Designing a nanobody against a bacterial DUF2239 family protein

The starting design is a nanobody of 120 residues, modelled against a mostly helical patch of a bacterial DUF2239 family protein. Nothing here is measured: structures and binding effects alike are computational predictions.

Target: MEETFTAFEGSRRVAAGSRAELTERLIAAGYRPGAPLLVFSDLTGQETDLDLTGRQMPAVPRGRGRPKLGVRAKEITLLPRHWDWLARQRGGASATIRRLIDTAMKAPDTGARRDAAFRFCNAIAGDLPGFEEAMRALYAGKGFADAVAHWPRDIRAHAVRLAEPG

Starting nanobody: QVQLQESGGGLVQAGGSLRLSCAASGSNFILGIVDWDRQAPGKQRELVATITSTGSTKYADSVKGRFTISRDNAKNTVYLQMNSLKPEDTAVYYCNALIKEKGRPYEDYWGQGTQVTVSS

Modelled complex:
């Protein structure tokens, strides 16, 4: 899964896509280095910078559809009871860990989504009326959409998208 | 899959009233925040009114006191009651809704618009 980003100029959403796609679209639309853009990860809500110089040769996504073997070996440390449990699983430790991680990645992660919405709102909406009340509603798990309803439409829509349990 | 359809536009004399409807149709969706926008010829689109899923409302200053937004969640329909209409209210009126379909995040949906013409 490729991480996506969303760009704002002031309160207006101007484009979204992968880092490469978004960069290409913004350059094509006439944005240059120093443009008054804020760009956020759709996954983490963190602000990031794009290289708008126009000097890139965007990487063609090679390796999409590359067969099977994208695994890498790295060392991890687990408690003895974790190793004991993994040793008893069909398919072995590595396959079991991959399966568990895949399952966890599909599960709703309410905390991560709330944090993503918070980071986005803090960066772009921190001086809007009702910001503090909206953040309380966000972490309370109810009333967030009502609390941000009076914000600029593109900001509130993205905030609700980030916050909503998947 | 989910579609928004505006209705209720037309020609009316100044001082008159119209009621616009924005009906959401489809299966397995939640109708969230709904806006009414309008766009007069040669003008920028203007936010007119907002209503949340719980019924909280907000209005543009130019229509406050004359327009009322409401919703009927059982019918997935939002209404804009427009009273004391003025020629400057002439525009195409659009609904915009933040809608959650099962298995998808909230997305913005737009209707096709309905023409309101107020004659002097």
């Amino acid at each position: 899964m490729e991480e996506t980003f969303t760009a704002f100029e002031g309160s207006r959403r101007v484009a979204a896509g992968s880092r490469a796609e978004l960069t290409e679209r913004l350059i094509a639309a006439g944005y240059r280095p120093g443009a008054p853009l804020l760009v956020f990860s759709d996954l983490t809500g963190q602000e990031t910078d794009l290289d708008l110089t126009g000097r890139q040769m965007p990487a063609v996504p090679r390796g999409r559809g590359r067969p099977k073997l994208g695994v890498r070996a790295k060392e991890i440390t687990l408690l003895p009871r974790h190793w004991d449990w993994l040793a008893r699983q069909r398919g072995g430790a590595s396959a079991t860990i991959r399966r568990l991680i895949d399952t966890a990645m599909k599960a709703p992660d309410t905390g991560a989504r709330r944090d993503a919405a918070f980071r986005f709102c803090n960066a772009i909406a921190g001086d809007l009326p009702g910001f503090e009340e909206a953040m309380r509603a966000l972490y309370a798990g109810k009333g967030f959409a009502d609390a941000v309803a009076h914000w600029p439409r593109d900001i509130r829509a993205h905030a609700v998208r980030l916050a909503e349990p998947g | 899959q989910v579609q928004l359809q505006e209705s209720g536009g037309g020609l009316v004399q100044a001082g008159g009233s119209l009621r616009l409807s924005c009906a959401a149709s489809g299966s397995n969706f939640i109708l969230g925040i709904v806006d009414w926008d309008r766009q007069a010829p040669g003008k920028q689109r203007e936010l007119v009114a907002t209503i949340t899923s719980t019924g909280s409302t907000k209005y543009a200053d130019s229509v406050k006191g004359r327009f009322t937004i409401s919703r009927d969640n059982a019918k997935n329909t939002v209404y804009l009651q427009m009273n004391s209409l003025k020629p400057e209210d002439t525009a195409v009126y659009y609904c915009n809704a933040l809608i959650k379909e099962k298995g998808r995040p909230y997305e913005d949906y737009w209707g096709q618009g309905t023409q309101v013409t107020v004659s002097s």

Numbering runs sequentially along each chain, rather than by an antibody scheme. The nanobody's Asp35 and framework Asp37 form salt bridges with the target's Arg153, and framework Trp110 rests against that arginine. Of the binding loops, CDR2 meets target Asp146 and His150, while CDR3 covers Ala157, Val160, Arg161 and Glu164. Each trial edits the current lead, the best nanobody so far, and is compared with it.

Trial 1. What does D35E/Y106V do? Asp35 pairs with target Arg153 and Arg156, while Tyr106 lies against target Val160 and Glu164.

Prediction: Binding is greatly reduced, and no reliable pose emerges. The longer glutamate may misplace its charge, or valine may cover too little surface.

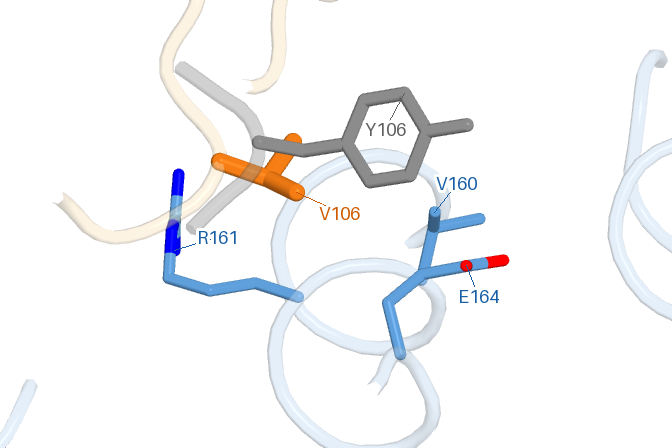
Y106V by target Val160, Arg161 and Glu164, with the old side chain gray, the new one orange and the target's residues blue. Each close-up shows one of several predicted models, with close polar atoms joined by dashes; some don't hold up in repeat predictions, and the text doesn't count them.

Trial 2. How does D35H/T50G fare? Asp35 bridges the arginines, and Thr50 grazes target Ala149 and Arg156.

Prediction: The variant badly underperforms in silico, with its placement uncertain. Histidine lacks the negative charge that suits arginine, a plausible cause, though glycine may also loosen the binder.

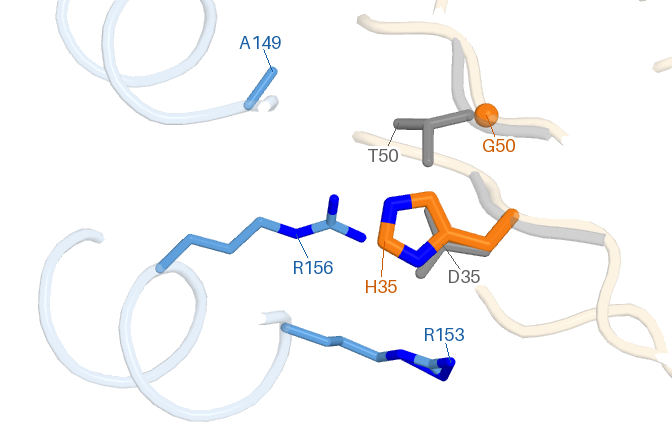
D35H/T50G laid onto the earlier pose, near target Ala149, Arg153 and Arg156.

Trial 3. What about K102P/Y106W? Lys102 has no lasting target contact. Tyr106, besides its packing, makes a backbone hydrogen bond with target Arg161.

Prediction: Affinity rises, and this becomes the current lead. Trp106 keeps the tyrosine's contacts, and the binder's Asn96 now meets target Arg153. The larger ring may cover Val160 better, or Pro102, still making no steady contact, may stiffen CDR3.

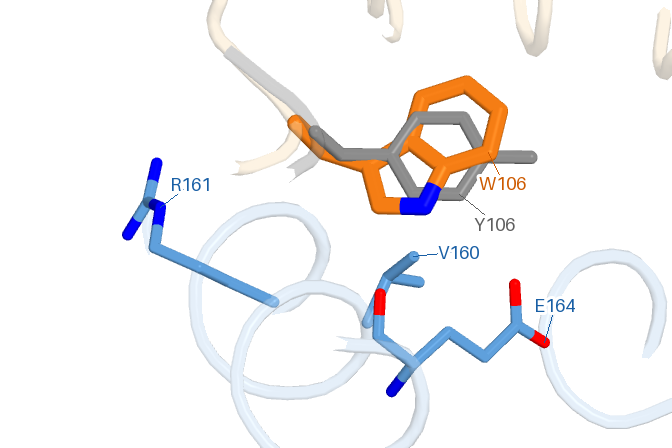
Y106W beside target Val160, Arg161 and Glu164.

Trial 4. What follows from T50I/S53G/L98W/P105I? Thr50 and Ser53 only brush the target, Leu98 sits on its Ala157 and Val160, and Pro105 on its Arg161.

Prediction: Affinity falls steeply, leaving no dependable pose. Tryptophan may be too bulky against the helix, but any of these edits could contribute.

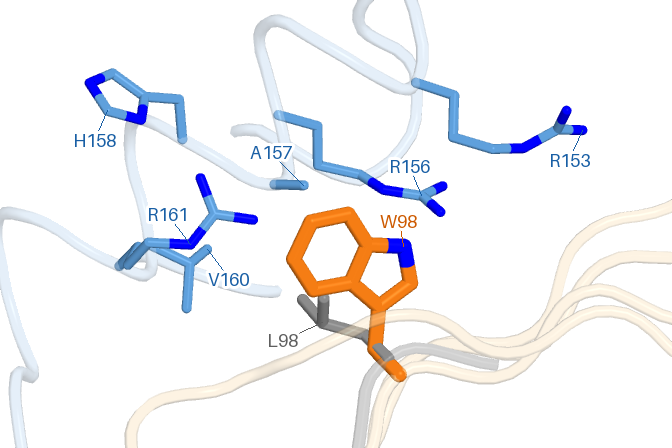
L98W overlaid on the earlier pose, near target Arg156, Ala157 and Val160.

Trial 5. How does K58E/R104Q compare? Lys58 leans on target His150, and Arg104 skims target Gly166.

Prediction: Binding is sharply reduced, and the complex cannot be modelled with confidence. The pair makes the binder more negative, but these modest contacts do not explain so large a loss.

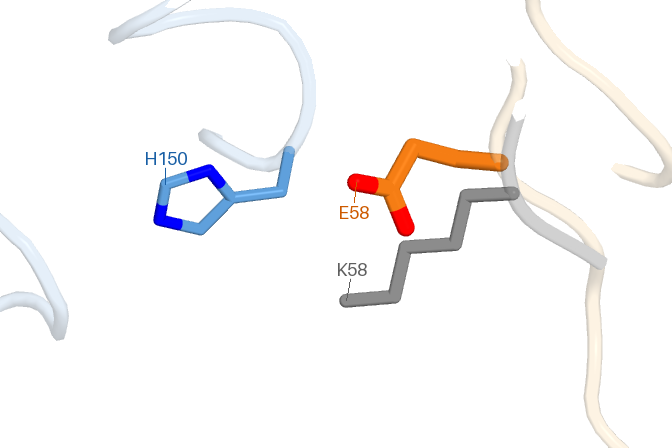
K58E next to target His150.

Trial 6. What happens with I33P/D35E/T52N/L98I? Ile33 touches target Ala145, Ala149 and Arg156, and Thr52 hydrogen-bonds to target Asp146. Asp35 and Leu98 sit as before.

Prediction: The set is very harmful, yielding no clear pose. D35E recurs from trial 1, which makes it a suspect without isolating it.

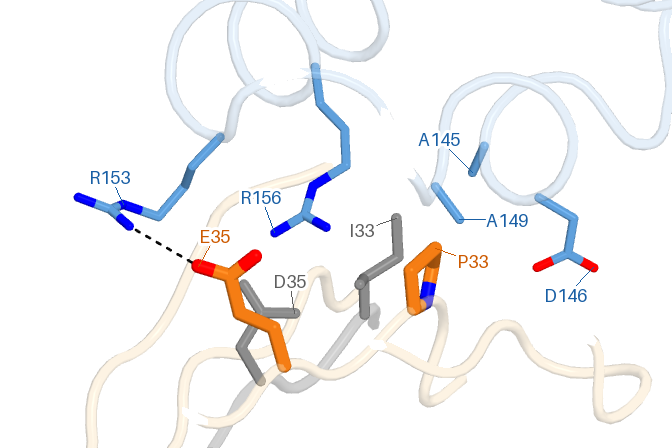
I33P/D35E near target Ala145, Ala149, Arg153 and Arg156.

Trial 7. And K58T/L98Y? Lys58 contacts the target's His150, and Leu98 its Ala157 and Val160.

Prediction: This pair falls far short of the lead in silico, with no settled placement. As in trial 4, an aromatic ring at 98 may crowd the helix, though Thr58 could share the blame.

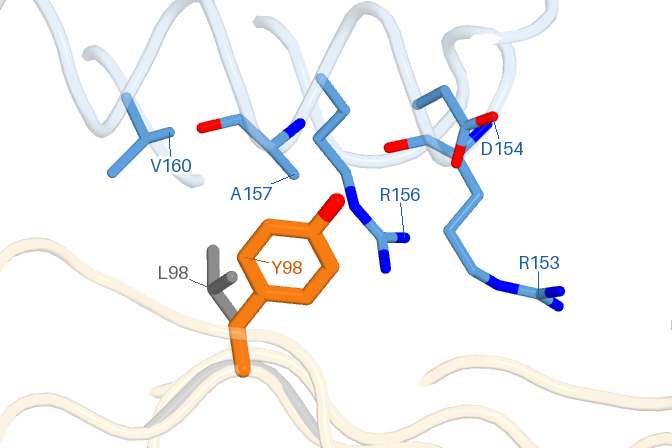
L98Y superposed on the earlier pose, near target Arg156, Ala157 and Val160.

Trial 8. What does T52F do alone? Thr52 packs against target Asp146 and hydrogen-bonds to it.

Prediction: Affinity falls drastically, and the pose becomes uncertain. A large nonpolar ring with no hydroxyl probably makes a poor neighbour for the carboxylate.

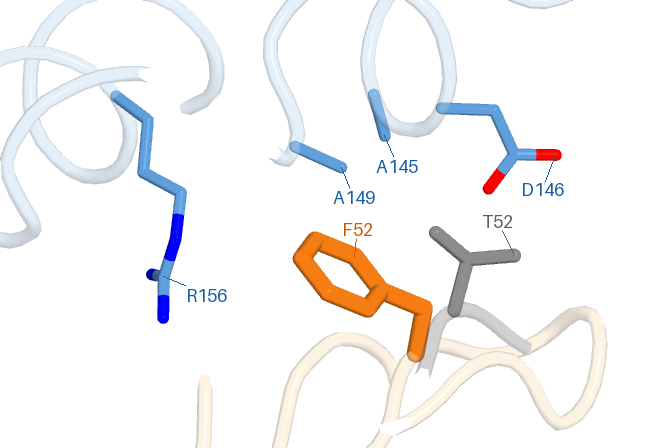
T52F beside target Ala145, Asp146 and Ala149.

Trial 9. What is the effect of D108Y? Asp108 lies close to the like-charged target Asp154.

Prediction: The edit is strongly harmful, and no trustworthy pose remains. Any relief from repulsion seems outweighed, perhaps because tyrosine is too large for the space by the target's arginines.

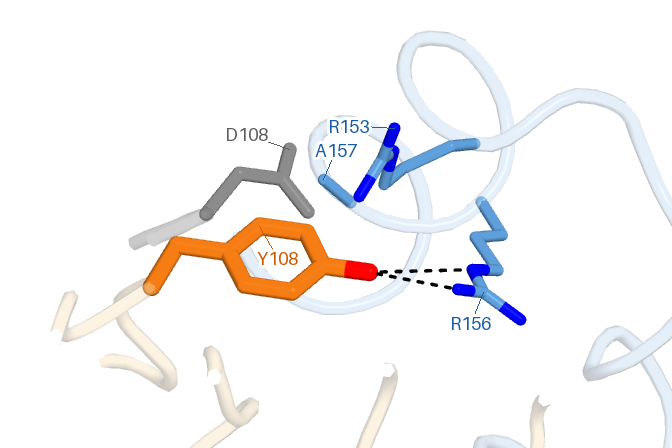
D108Y near target Arg153, Arg156 and Ala157.

Trial 10. How does I33P fare by itself? Ile33 rests on target Ala145, Ala149 and Arg156.

Prediction: Binding is improved, so Pro33 joins the current lead. It keeps the alanines but leaves Arg156, which now hydrogen-bonds to the binder's Asn96. Ser53 takes over hydrogen bonding to target Asp146 from Thr52 and Thr54, and Leu98 slips off target Ala157. The compact ring seems to let the interface resettle, and trial 6's loss probably involved the accompanying edits.

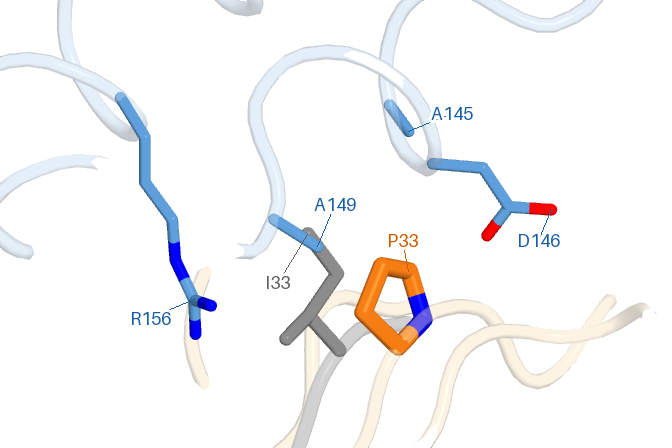
I33P among target Ala145, Asp146, Ala149 and Arg156.

Trial 11. What about S56P? Ser56 only just reaches target His150.

Prediction: Binding is essentially unchanged, and the lead keeps serine. Proline makes no lasting contact, suggesting that this light touch matters little.

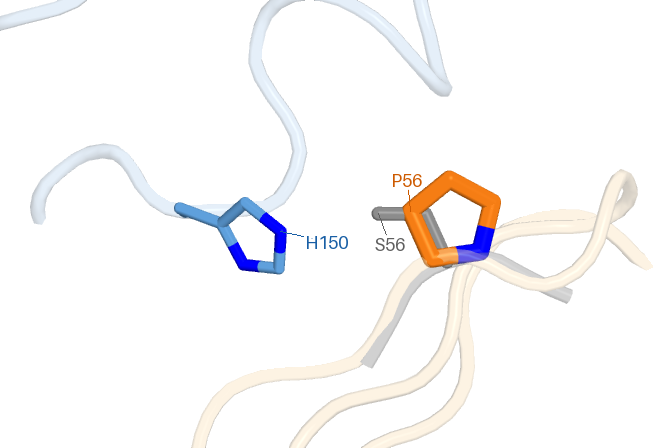
S56P near target His150.

Trial 12. What comes of P33M/T50L/T52K/S56T? Pro33 sits on the target's alanines, Thr52 on its Asp146, and Thr50 on its His150, which Ser56 grazes.

Prediction: Affinity falls a long way, with no convincing pose. Every replacement is larger, so crowding may outweigh any attraction between Lys52 and Asp146.

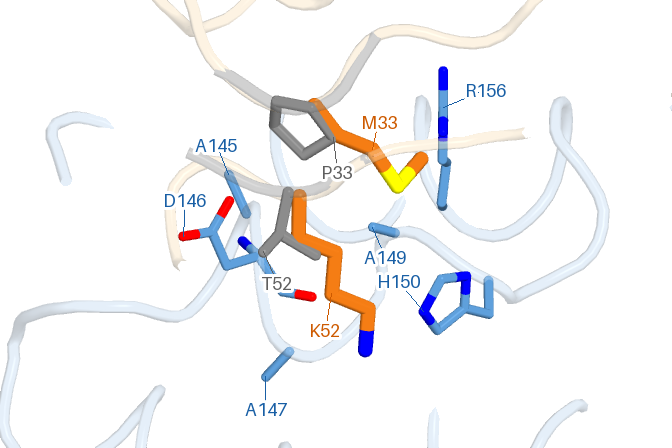
P33M/T52K placed on the earlier pose, near target Ala145, Asp146 and Ala149.

Trial 13. What does R104L do? Arg104 has no steady partner on the target in this lead.

Prediction: The edit is harmless but brings no clear gain, so it is not kept. Leucine only brushes target Glu164, Pro165 and Gly166, as suits a peripheral position.

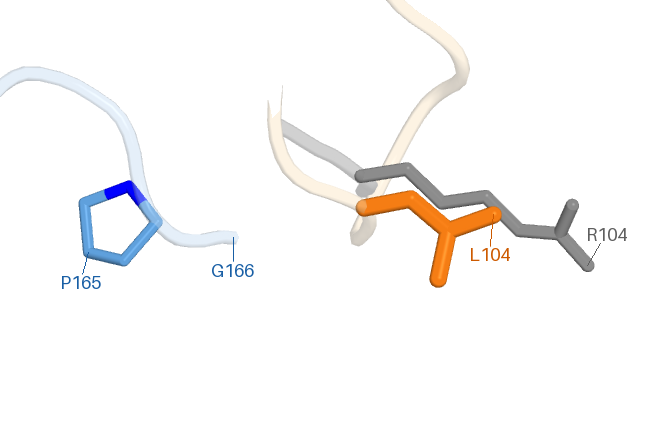
R104L by target Pro165 and Gly166.

Trial 14. How does K100L/D108Q compare? Lys100 skims target Gly166. Asp108 now packs against target Arg153 and forms a salt bridge with Arg156.

Prediction: The variant underperforms in silico. Leu100 has no steady contact. Gln108 touches target Arg153 and Ala157 but loses the bridge, and Asn96 loses a hydrogen bond to Arg153, although Leu98 regains Ala157. Weaker polar pairing with the arginines may be the cost.

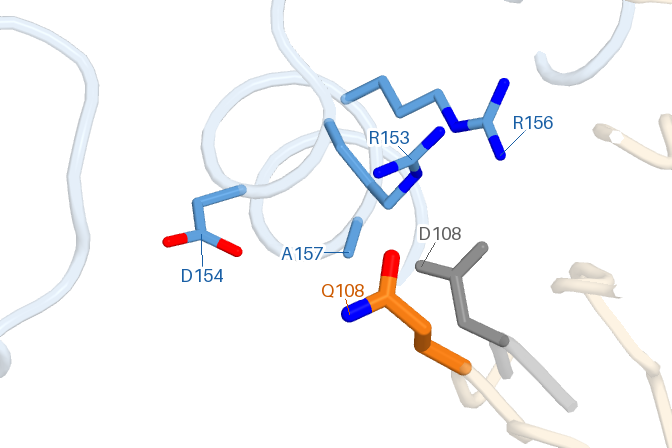
D108Q among target Arg153, Asp154, Arg156 and Ala157.

Trial 15. What happens with D35G/N96I/L98M/W106T? Asp35 and Asn96 bond to target Arg153 and Arg156, Leu98 lies against Arg156, and Trp106 covers target Ala145 and Val160.

Prediction: Binding is heavily reduced. Gly35 and Ile96 give up their polar bonds to the arginines, the likeliest cause. Met98 adds contact with Ala145 and Val160, and Thr106 leaves Ala145 but hydrogen-bonds to target Glu164, apparently without compensating.

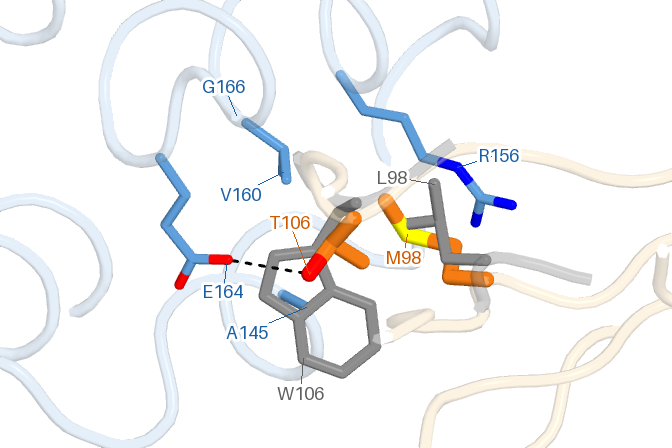
L98M/W106T near target Ala145, Arg156, Val160 and Glu164.

Trial 16. And K58N/E101P/R104K/D108N? Lys58 rests on target His150, Glu101 and Arg104 lack steady contacts, and Asp108 pairs with target Arg156.

Prediction: Together they are helpful, and all enter the current lead. Asn108 hydrogen-bonds to Arg156 and the backbone of target Arg153. Asn58 keeps His150, Lys104 grazes target Gly166, and Pro101 has no steady contact. Asparagine may suit 108 by keeping aspartate's size without repelling target Asp154, but no edit is isolated.

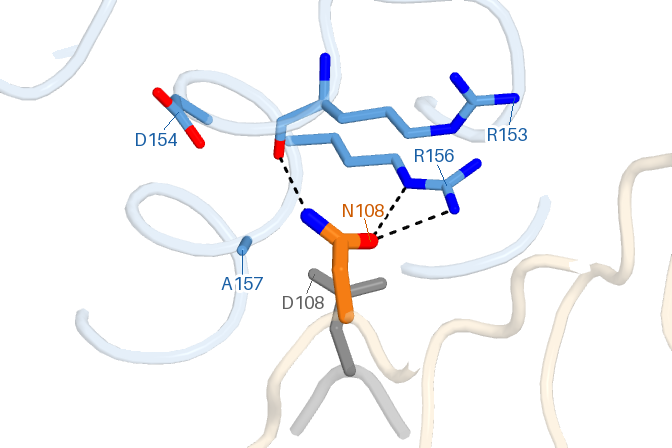
D108N among target Arg153, Asp154, Arg156 and Ala157.

Trial 17. What follows from P33I/T50V/T54I/L98I? Pro33 meets the target's alanines, Thr50 its His150, and Leu98 its Ala145, Arg156 and Ala157. Thr54 lightly touches target Asp146.

Prediction: Affinity falls severely, and the binder has no reliable placement. Undoing Pro33 probably contributes, though lost hydroxyls or a differently branched side chain at 98 may too.

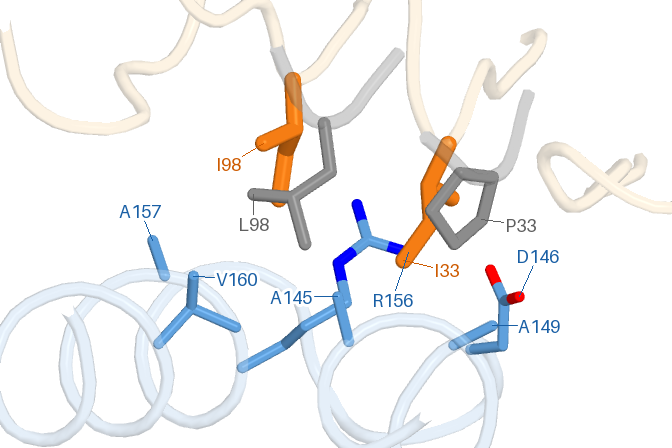
P33I/L98I near target Ala145, Ala149, Arg156 and Ala157.

Trial 18. How does P102S/W106Y fare? Pro102 has no steady contact. Trp106 packs against target Ala145 and Val160 and hydrogen-bonds to Glu164.

Prediction: Binding is reduced. Tyr106 keeps Val160 and makes backbone hydrogen bonds with target Arg161 and Glu164, and the binder's Lys100 gains a salt bridge to Glu164. Yet Ala145 is lost, and Ser102 may loosen the loop. As in trial 3, the two effects cannot be separated.

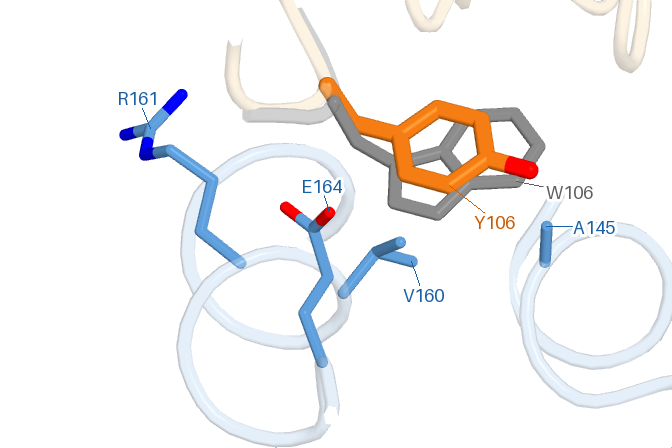
W106Y near target Ala145, Val160, Arg161 and Glu164.

The best design is the lead from trial 16, carrying I33P/K58N/E101P/K102P/R104K/Y106W/D108N. It far outperforms the start in silico, though its predicted interface is only moderately confident.

Final nanobody: QVQLQESGGGLVQAGGSLRLSCAASGSNFILGPVDWDRQAPGKQRELVATITSTGSTNYADSVKGRFTISRDNAKNTVYLQMNSLKPEDTAVYYCNALIKPPGKPWENYWGQGTQVTVSS

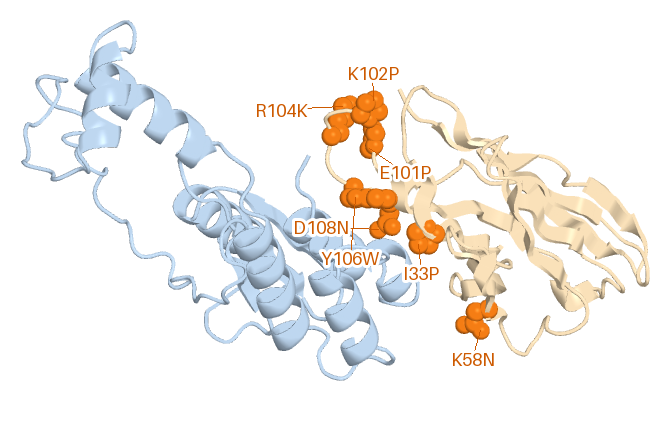
The final complex, with the target pale blue, the binder pale orange and side chains that differ from the start as orange spheres.

The predictions favor short polar partners for the target's Arg153 and Arg156: aspartate at binder positions 35 and 37, and asparagine at 96 and 108. Around the target's Ala145, Ala149, Ala157 and Val160, they favor compact Pro33, Leu98 and the broad ring of Trp106. Small polar residues at binder positions 50, 52, 53 and 58 meet target Asp146 and His150, while the binder's Glu107 pairs with target Arg161. Of the retained edits, only I33P is tested alone, and Asp37, Glu107 and Trp110 are never varied.

Binder positions 56 and 104 look tolerant. The predictions argue against bulky aromatics at 52 and 108 and, from combined edits only, against replacing Asp35 or Leu98.